# Shaping a nanobody to a RelE/ParE family toxin

This site poses a problem of mixed chemistry: a binder has to cover greasy, largely helical surface while accommodating the acidic and basic side chains around it. The target is a type II toxin-antitoxin system RelE/ParE family toxin from the Erythrobacter/Porphyrobacter group, possibly one domain of it. All structures and effects on binding here are computed, not measured.

Target: MTAATRYSQAARGDLLDIWLHIAADDVTAADNQLGRLEAAVTRLRDFPDIGHHREDAGRSLRVLLQDSFLIIYRHEPDAGVVTIERIVHGSRNLTAIFDA

Starting nanobody: EVQLLESGGGLVQAGDSLRLSCAASGRTDDIFSMGWFRQAPGKEREFVAAIATFSGRAYYADSVKGRFTISRDNAKNTVYLQMNSLKPEDTAIYYCAASESIDPVLISSADKYDYWGQGTQVTVSS

Here is the predicted structure of the unmutated complex.
Amino acid sequence: MTAATRYSQAARGDLLDIWLHIAADDVTAADNQLGRLEAAVTRLRDFPDIGHHREDAGRSLRVLLQDSFLIIYRHEPDAGVVTIERIVHGSRNLTAIFDA
Amino acid sequence: EVQLLESGGGLVQAGDSLRLSCAASGRTDDIFSMGWFRQAPGKEREFVAAIATFSGRAYYADSVKGRFTISRDNAKNTVYLQMNSLKPEDTAIYYCAASESIDPVLISSADKYDYWGQGTQVTVSS
């Protein structure tokens, strides 16, 4: 069974920020990083529960590490949807991200 | 489903310009790349240009760099191809394509694209 994947507005902004940050020094590396992030998201279509489950502030979220980035997502099995909520650098303050 | 509708093709003389349009309709929220491919008689479909919708970055085939410009109007979900200094070699059916993939490395690969228009003919005479 394959889930549909979607990116939240915040996650789309995160992708742009990641690309711009890397592209300032190396556009090819920036493009490659997005390709690796999409490959990880694509795996969630077939294996939506492989991310570590997190229960922060009453929210049911999962986290998958890809390179130095945390893919923060939500799986809704009844709808068959995985929503990518944020993509953030692993030097993170996860509490601040979810509380904000 | 996404539907793509090309327009703007025609017959022109070498050295002339044309502007192609591609309007996307339907569920366009998940479209992360739009672009143009072309196919001349007896040849394989080849990449022309594409734009990554989230960054606005444009990518071009070497054969059209400096002559063609791709742009996007977010409000209308429309992509344009401005073709300047046209040559007889540019004669082809031009196809609009759209992709749900965010991966810019594969933006020139036809296999990346999920949705295709019907094509618009561009003919450049000597």

Numbering is sequential along each chain, not by an antibody scheme. Substitutions are always in the nanobody, and each trial is compared with the baseline, the best design so far.

Initially, CDR1 lies against target R6, Y7 and R12. CDR2 covers target L16, W19, V27 and L34 and reaches D31, while CDR3 follows the target helix from D31 to E38.

## R27D, R57I, E100H

R27D, R57I and E100H come out behind in the prediction, with no reliable binding pose. Binder R27 sits near the similarly charged target R6, R57 rests on target W19 and V27, and E100 has no steady partner. Reversing the charge at 27 looks sensible, but any benefit is hidden in this combination.

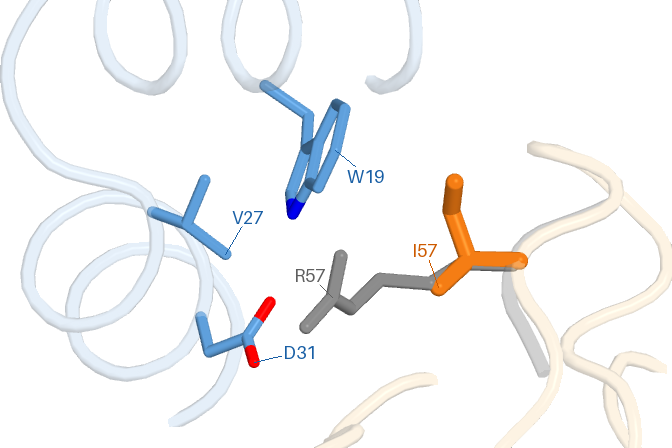
R57I near target W19, V27 and D31, with the old side chain gray, the new orange and target residues blue. These views use one predicted model apiece and draw its polar contacts as dashes; the discussion ignores those that don't recur across predictions.

## S55T, S101K, D103L

With S55T, S101K and D103L, the modelled interaction is about unchanged. Binder T55 gains a fuller contact with target W19. K101 trades a hydrogen bond to target E38 for an awkward approach to target R45, and L103 leaves the interface, shedding both a backbone hydrogen bond and a charge conflict with E38. Gains and losses may cancel, and the baseline stays.

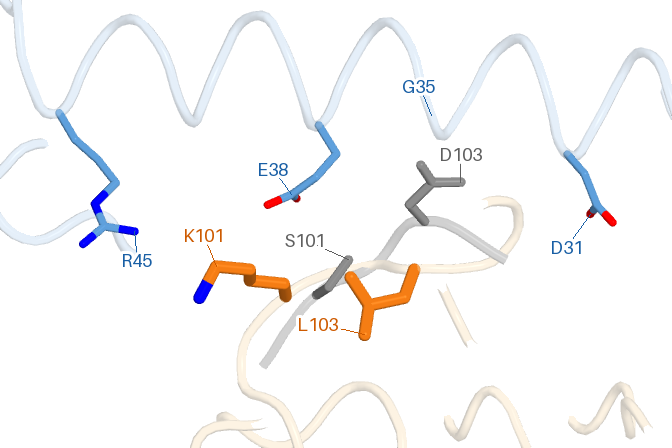
D103L and S101K with target D31, G35, E38 and R45.

## R27E, F54L, I102N

The calculation disfavors R27E, F54L and I102N, and cannot place the nanobody confidently. In the baseline, binder F54 covers target L16, W19 and L34, while I102 contacts target Y7, L15 and E38. A smaller side chain and a polar one plausibly serve these largely hydrophobic patches less well.

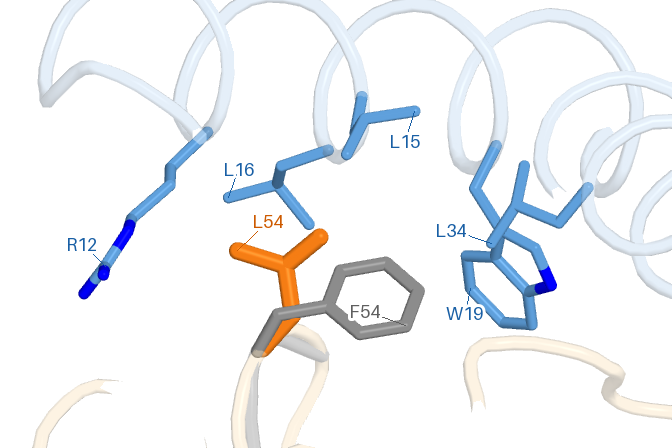
F54L, laid onto the earlier pose, with target R12, L15, L16, W19 and L34.

## D29S, S101G, V105T

D29S, S101G and V105T are expected to give a stronger binder, which becomes the baseline. Binder S29 keeps the backbone hydrogen bond to target R12, while G101 gives up the hydrogen bond to target E38. T105 touches target D31 and N32 as valine did, and its hydroxyl may suit these polar neighbors better, though no substitution is isolated.

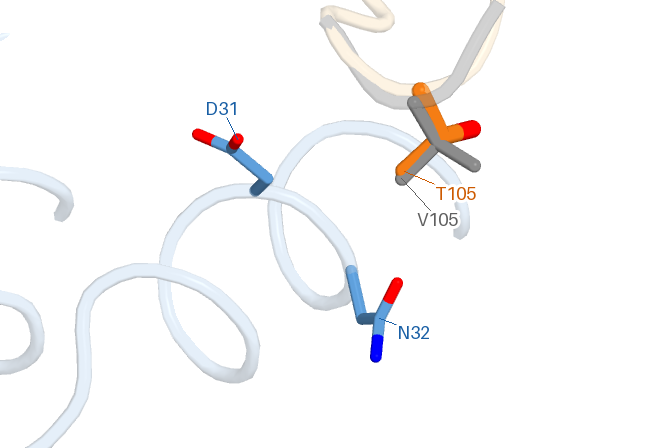
V105T beside target D31 and N32.

## R57Y, I102T

R57Y with I102T falls far behind in the prediction, leaving the pose uncertain. Binder I102 had nestled among target Y7, L15, L37 and E38. Threonine keeps the branching but offers less hydrocarbon, a possible cost that cannot be separated from the new tyrosine in CDR2.

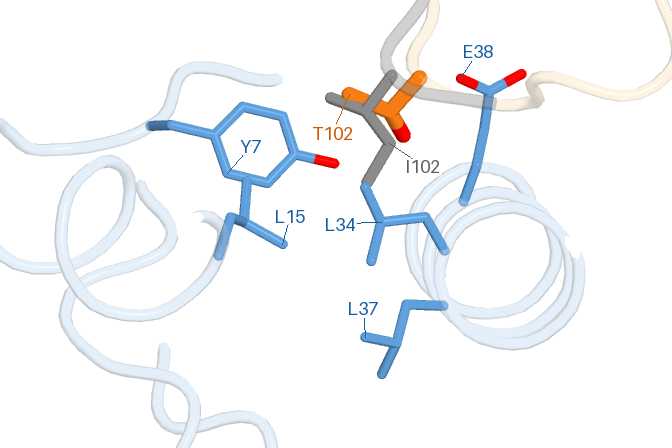
I102T, laid onto the earlier pose, with target Y7, L15, L34, L37 and E38.

## F32Y, I102L, D103V

F32Y, I102L and D103V are expected to hurt badly, and no dependable complex emerges. Binder F32 and I102 both lean on target Y7 and L15, with D103 alongside target G35 and E38. Leucine is as greasy as isoleucine, so if position 102 is responsible, shape matters too.

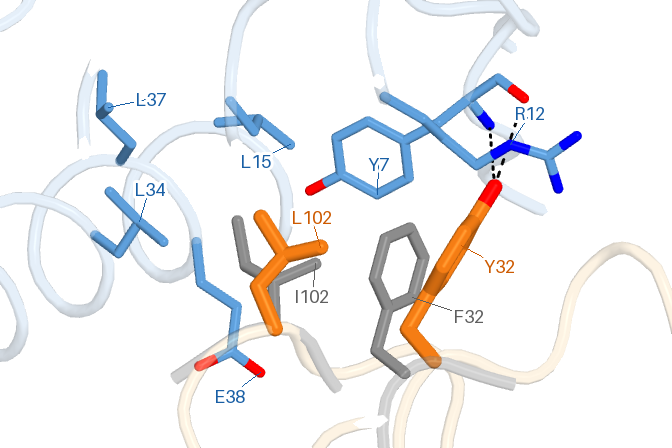
I102L and F32Y with target Y7, R12, L15, L34, L37 and E38.

## R27Y, S29Q, D103K

The modelled interaction gets much weaker with R27Y, S29Q and D103K. On paper, these remove the binder's charge conflicts with target R6 and E38. With no trustworthy pose, the contacts cannot explain the loss.

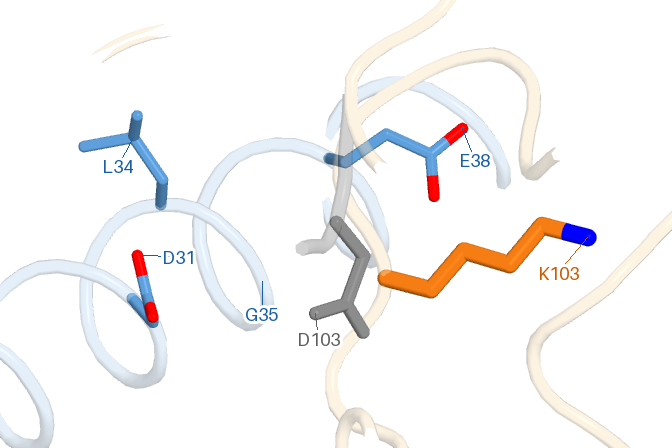
D103K near target D31, L34, G35 and E38.

## T53G, R57S, P104F

T53G, R57S and P104F are strongly disfavored by the calculation, which settles on no clear pose. Binder T53 has no steady contact, but serine at 57 offers target W19 and V27 little surface. Phenylalanine may also be too bulky where binder P104 meets target D31 and L34.

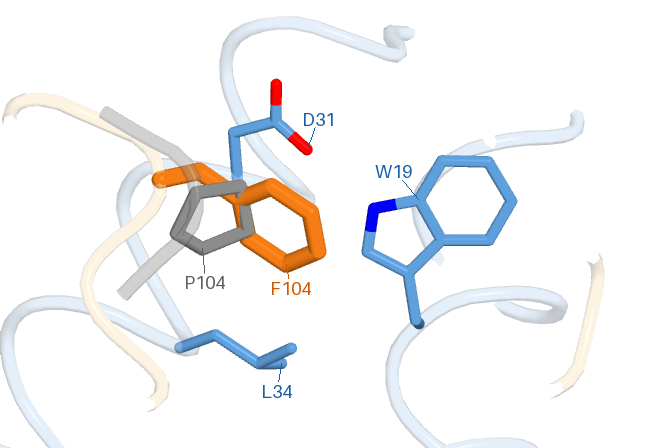
P104F, laid onto the earlier pose, with target W19, D31 and L34.

## F54N, R57N, D103E

F54N, R57N and D103E are expected to make a far weaker binder, without a credible pose. Both CDR2 side chains covering target W19 become short amides, probably poor partners for an indole ring. Binder E103 meanwhile retains the negative charge that sat near target E38.

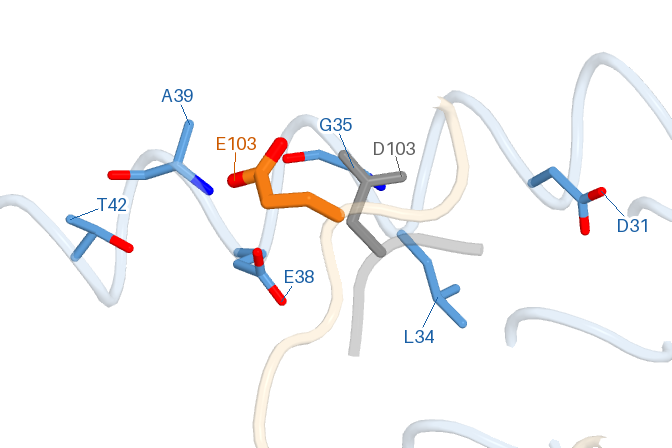
D103E, laid onto the earlier pose, with target D31, L34, G35, E38, A39 and T42.

## Y59L, P104Q

Y59L and P104Q come out behind in the prediction. Binder L59 cannot make tyrosine's hydrogen bond to target D31, and Q104 still touches D31 but loses target L34. Binder R57 gains a salt bridge to D31, apparently too little to compensate.

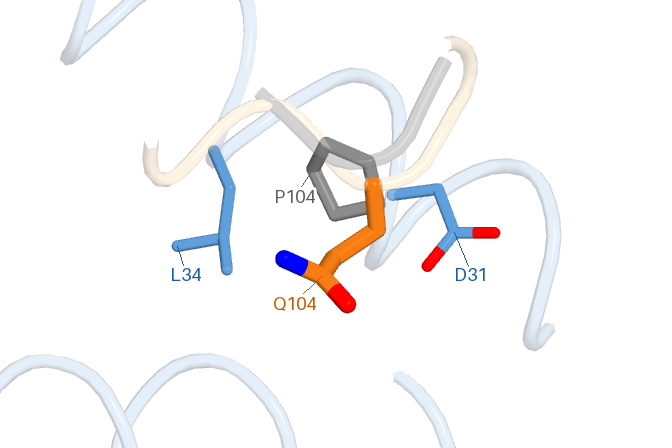
Close-up of P104Q with target D31 and L34.

## S29F, G101S

The calculation favors S29F with G101S, and both join the baseline. Binder F29 keeps the backbone hydrogen bond to target R12 and adds side-chain contact, as aromatic rings often do with arginine. S101 restores the hydrogen bond to target E38, although binder D103 stops pressing against it. Either gain could account for the result.

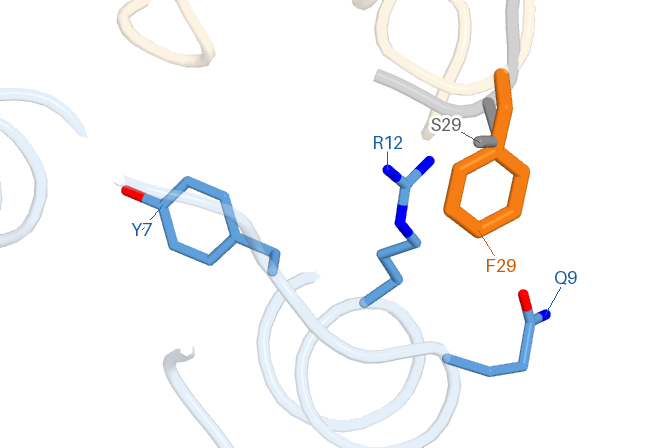
S29F beside target Y7, Q9 and R12.

## F32M, S101G

With F32M and S101G, the modelled interaction weakens sharply and the pose becomes unreliable. Flexible methionine replaces the binder's ring against target Y7 and R12, and glycine removes the hydroxyl bonded to target E38. An earlier baseline carried G101, which points tentatively to F32M.

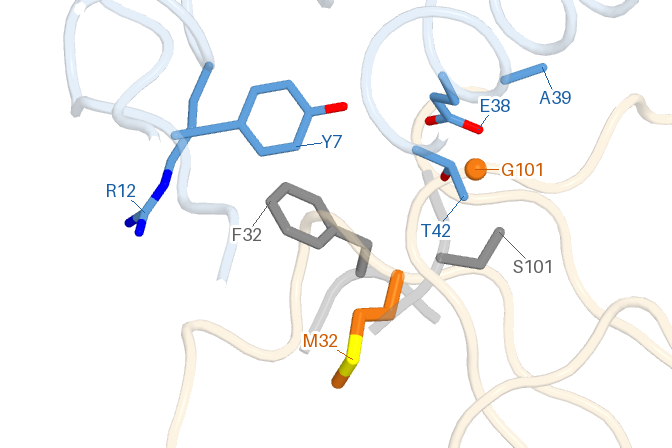
F32M and S101G with target Y7, R12, E38, A39 and T42.

## F32Y, T105R

F32Y and T105R are expected to hurt. Binder Y32 adds a hydrogen bond to target R12, and R105 still touches target D31 and N32. However, binder S55, R57 and Y59 lose their holds on target W19, V27 and D31, respectively, suggesting that the larger side chains displace CDR2.

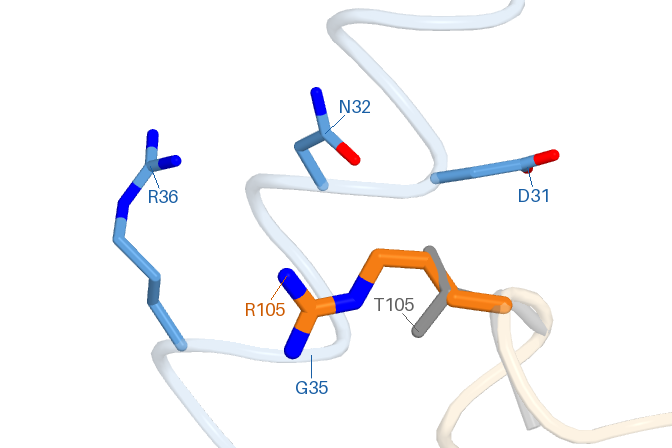
T105R near target D31, N32, G35 and R36.

## F54Y, I102H

F54Y with I102H lands far behind in the prediction, with no convincing placement. Both put polar groups where the binder meets target leucines: L16 and L34 for F54, L15 for I102. Burying such groups without partners could be costly.

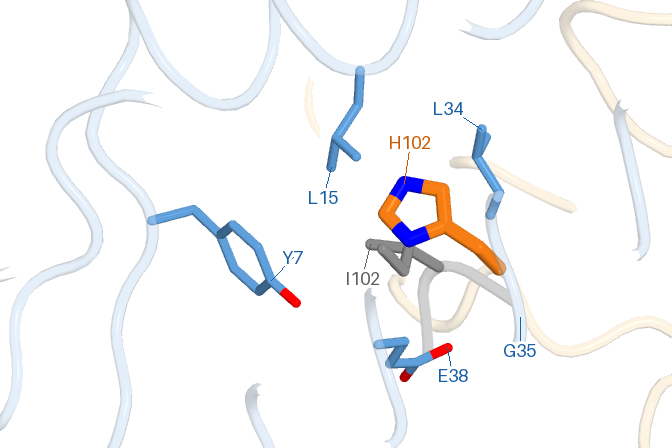
I102H with target Y7, L15, L34, G35 and E38.

## D30E, Y59F

D30E and Y59F are expected to give a weaker binder. The longer acid at 30 switches its salt bridge from target R12 to R6. Binder F59, lacking the hydroxyl, loses target D31, a plausible source of the drop. Binder F29 also picks up target Q9, while T105 loses target N32.

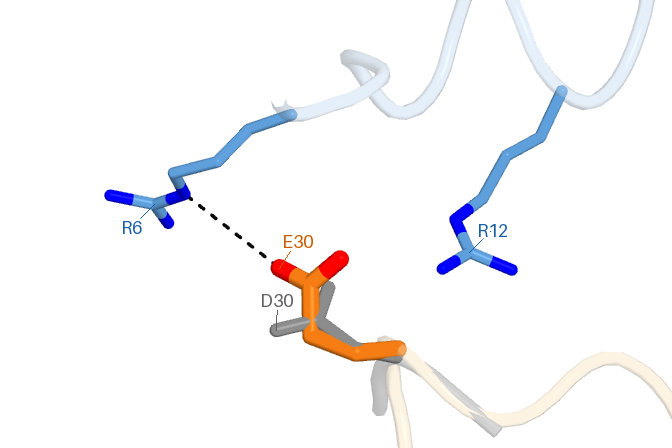
D30E with target R6 and R12.

## A52L, R57H

A52L and R57H come out ahead in the prediction and are carried forward. Binder L52 reaches target W19, where alanine had no steady contact, and H57 keeps arginine's contacts with W19 and V27. Binder D103 again presses on target E38, while D30 loses its salt bridge to target R12. Fuller coverage of the tryptophan may outweigh that loss.

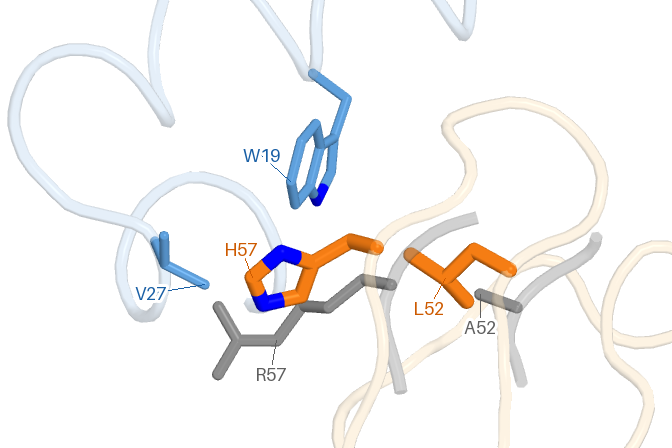
R57H and A52L beside target W19 and V27.

## D30N, Y59N, P104R

The calculation strongly disfavors D30N, Y59N and P104R, and the pose is left in doubt. Binder D30 now only grazes the target, so the other two are likelier causes. N59 is probably too short to reach target D31, and R104 puts a long, charged chain where proline met target L34.

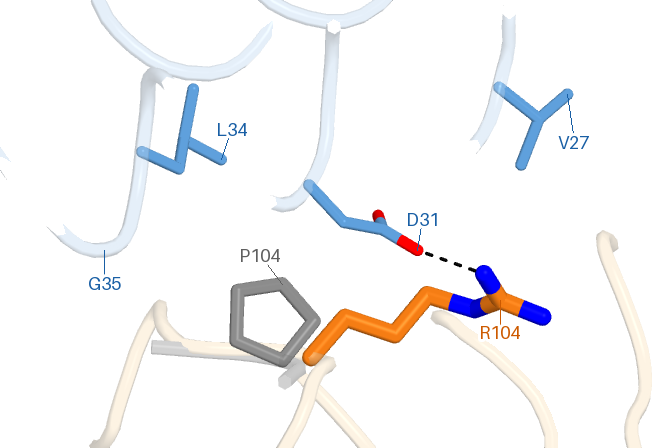
P104R near target V27, D31, L34 and G35.

## The resulting design

The best design overall differs from the start by D29F, A52L, R57H and V105T. It comes out far ahead of the start in the prediction, with a moderately confident interface.

Final nanobody: EVQLLESGGGLVQAGDSLRLSCAASGRTFDIFSMGWFRQAPGKEREFVAAILTFSGHAYYADSVKGRFTISRDNAKNTVYLQMNSLKPEDTAIYYCAASESIDPTLISSADKYDYWGQGTQVTVSS

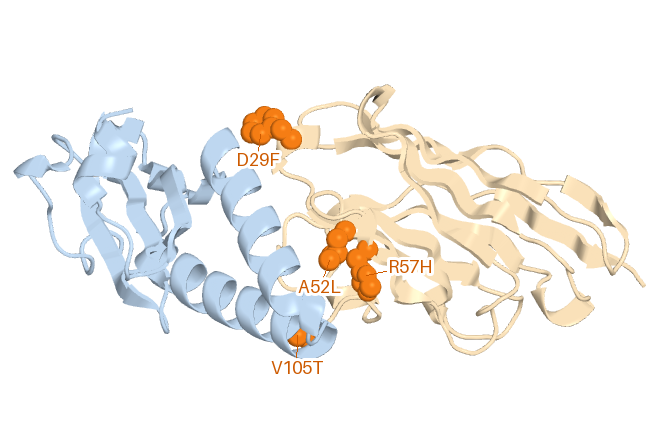
The final complex, with the target pale blue, the binder pale orange and side chains that differ from the start as orange spheres.

## What this target wants

The predictions favor close coverage of target W19 and its hydrophobic neighbors by binder L52, F54 and H57. They also favor isoleucine at 102 against target Y7 and L15, and phenylalanines at 29 and 32 near target R12. Along the target's D31 to E38 helix, they favor binder Y59 and S101 as hydrogen-bond donors, with compact P104 and T105 lying against it.

The changes to avoid, on these predictions, are shrinking F54 or making it polar, replacing I102, removing the Y59 hydroxyl, and adding bulk at 104 or 105. Relieving the like-charge contacts of binder R27 and D103 never yields a predicted gain. Because every trial combines substitutions, each of these preferences remains an inference.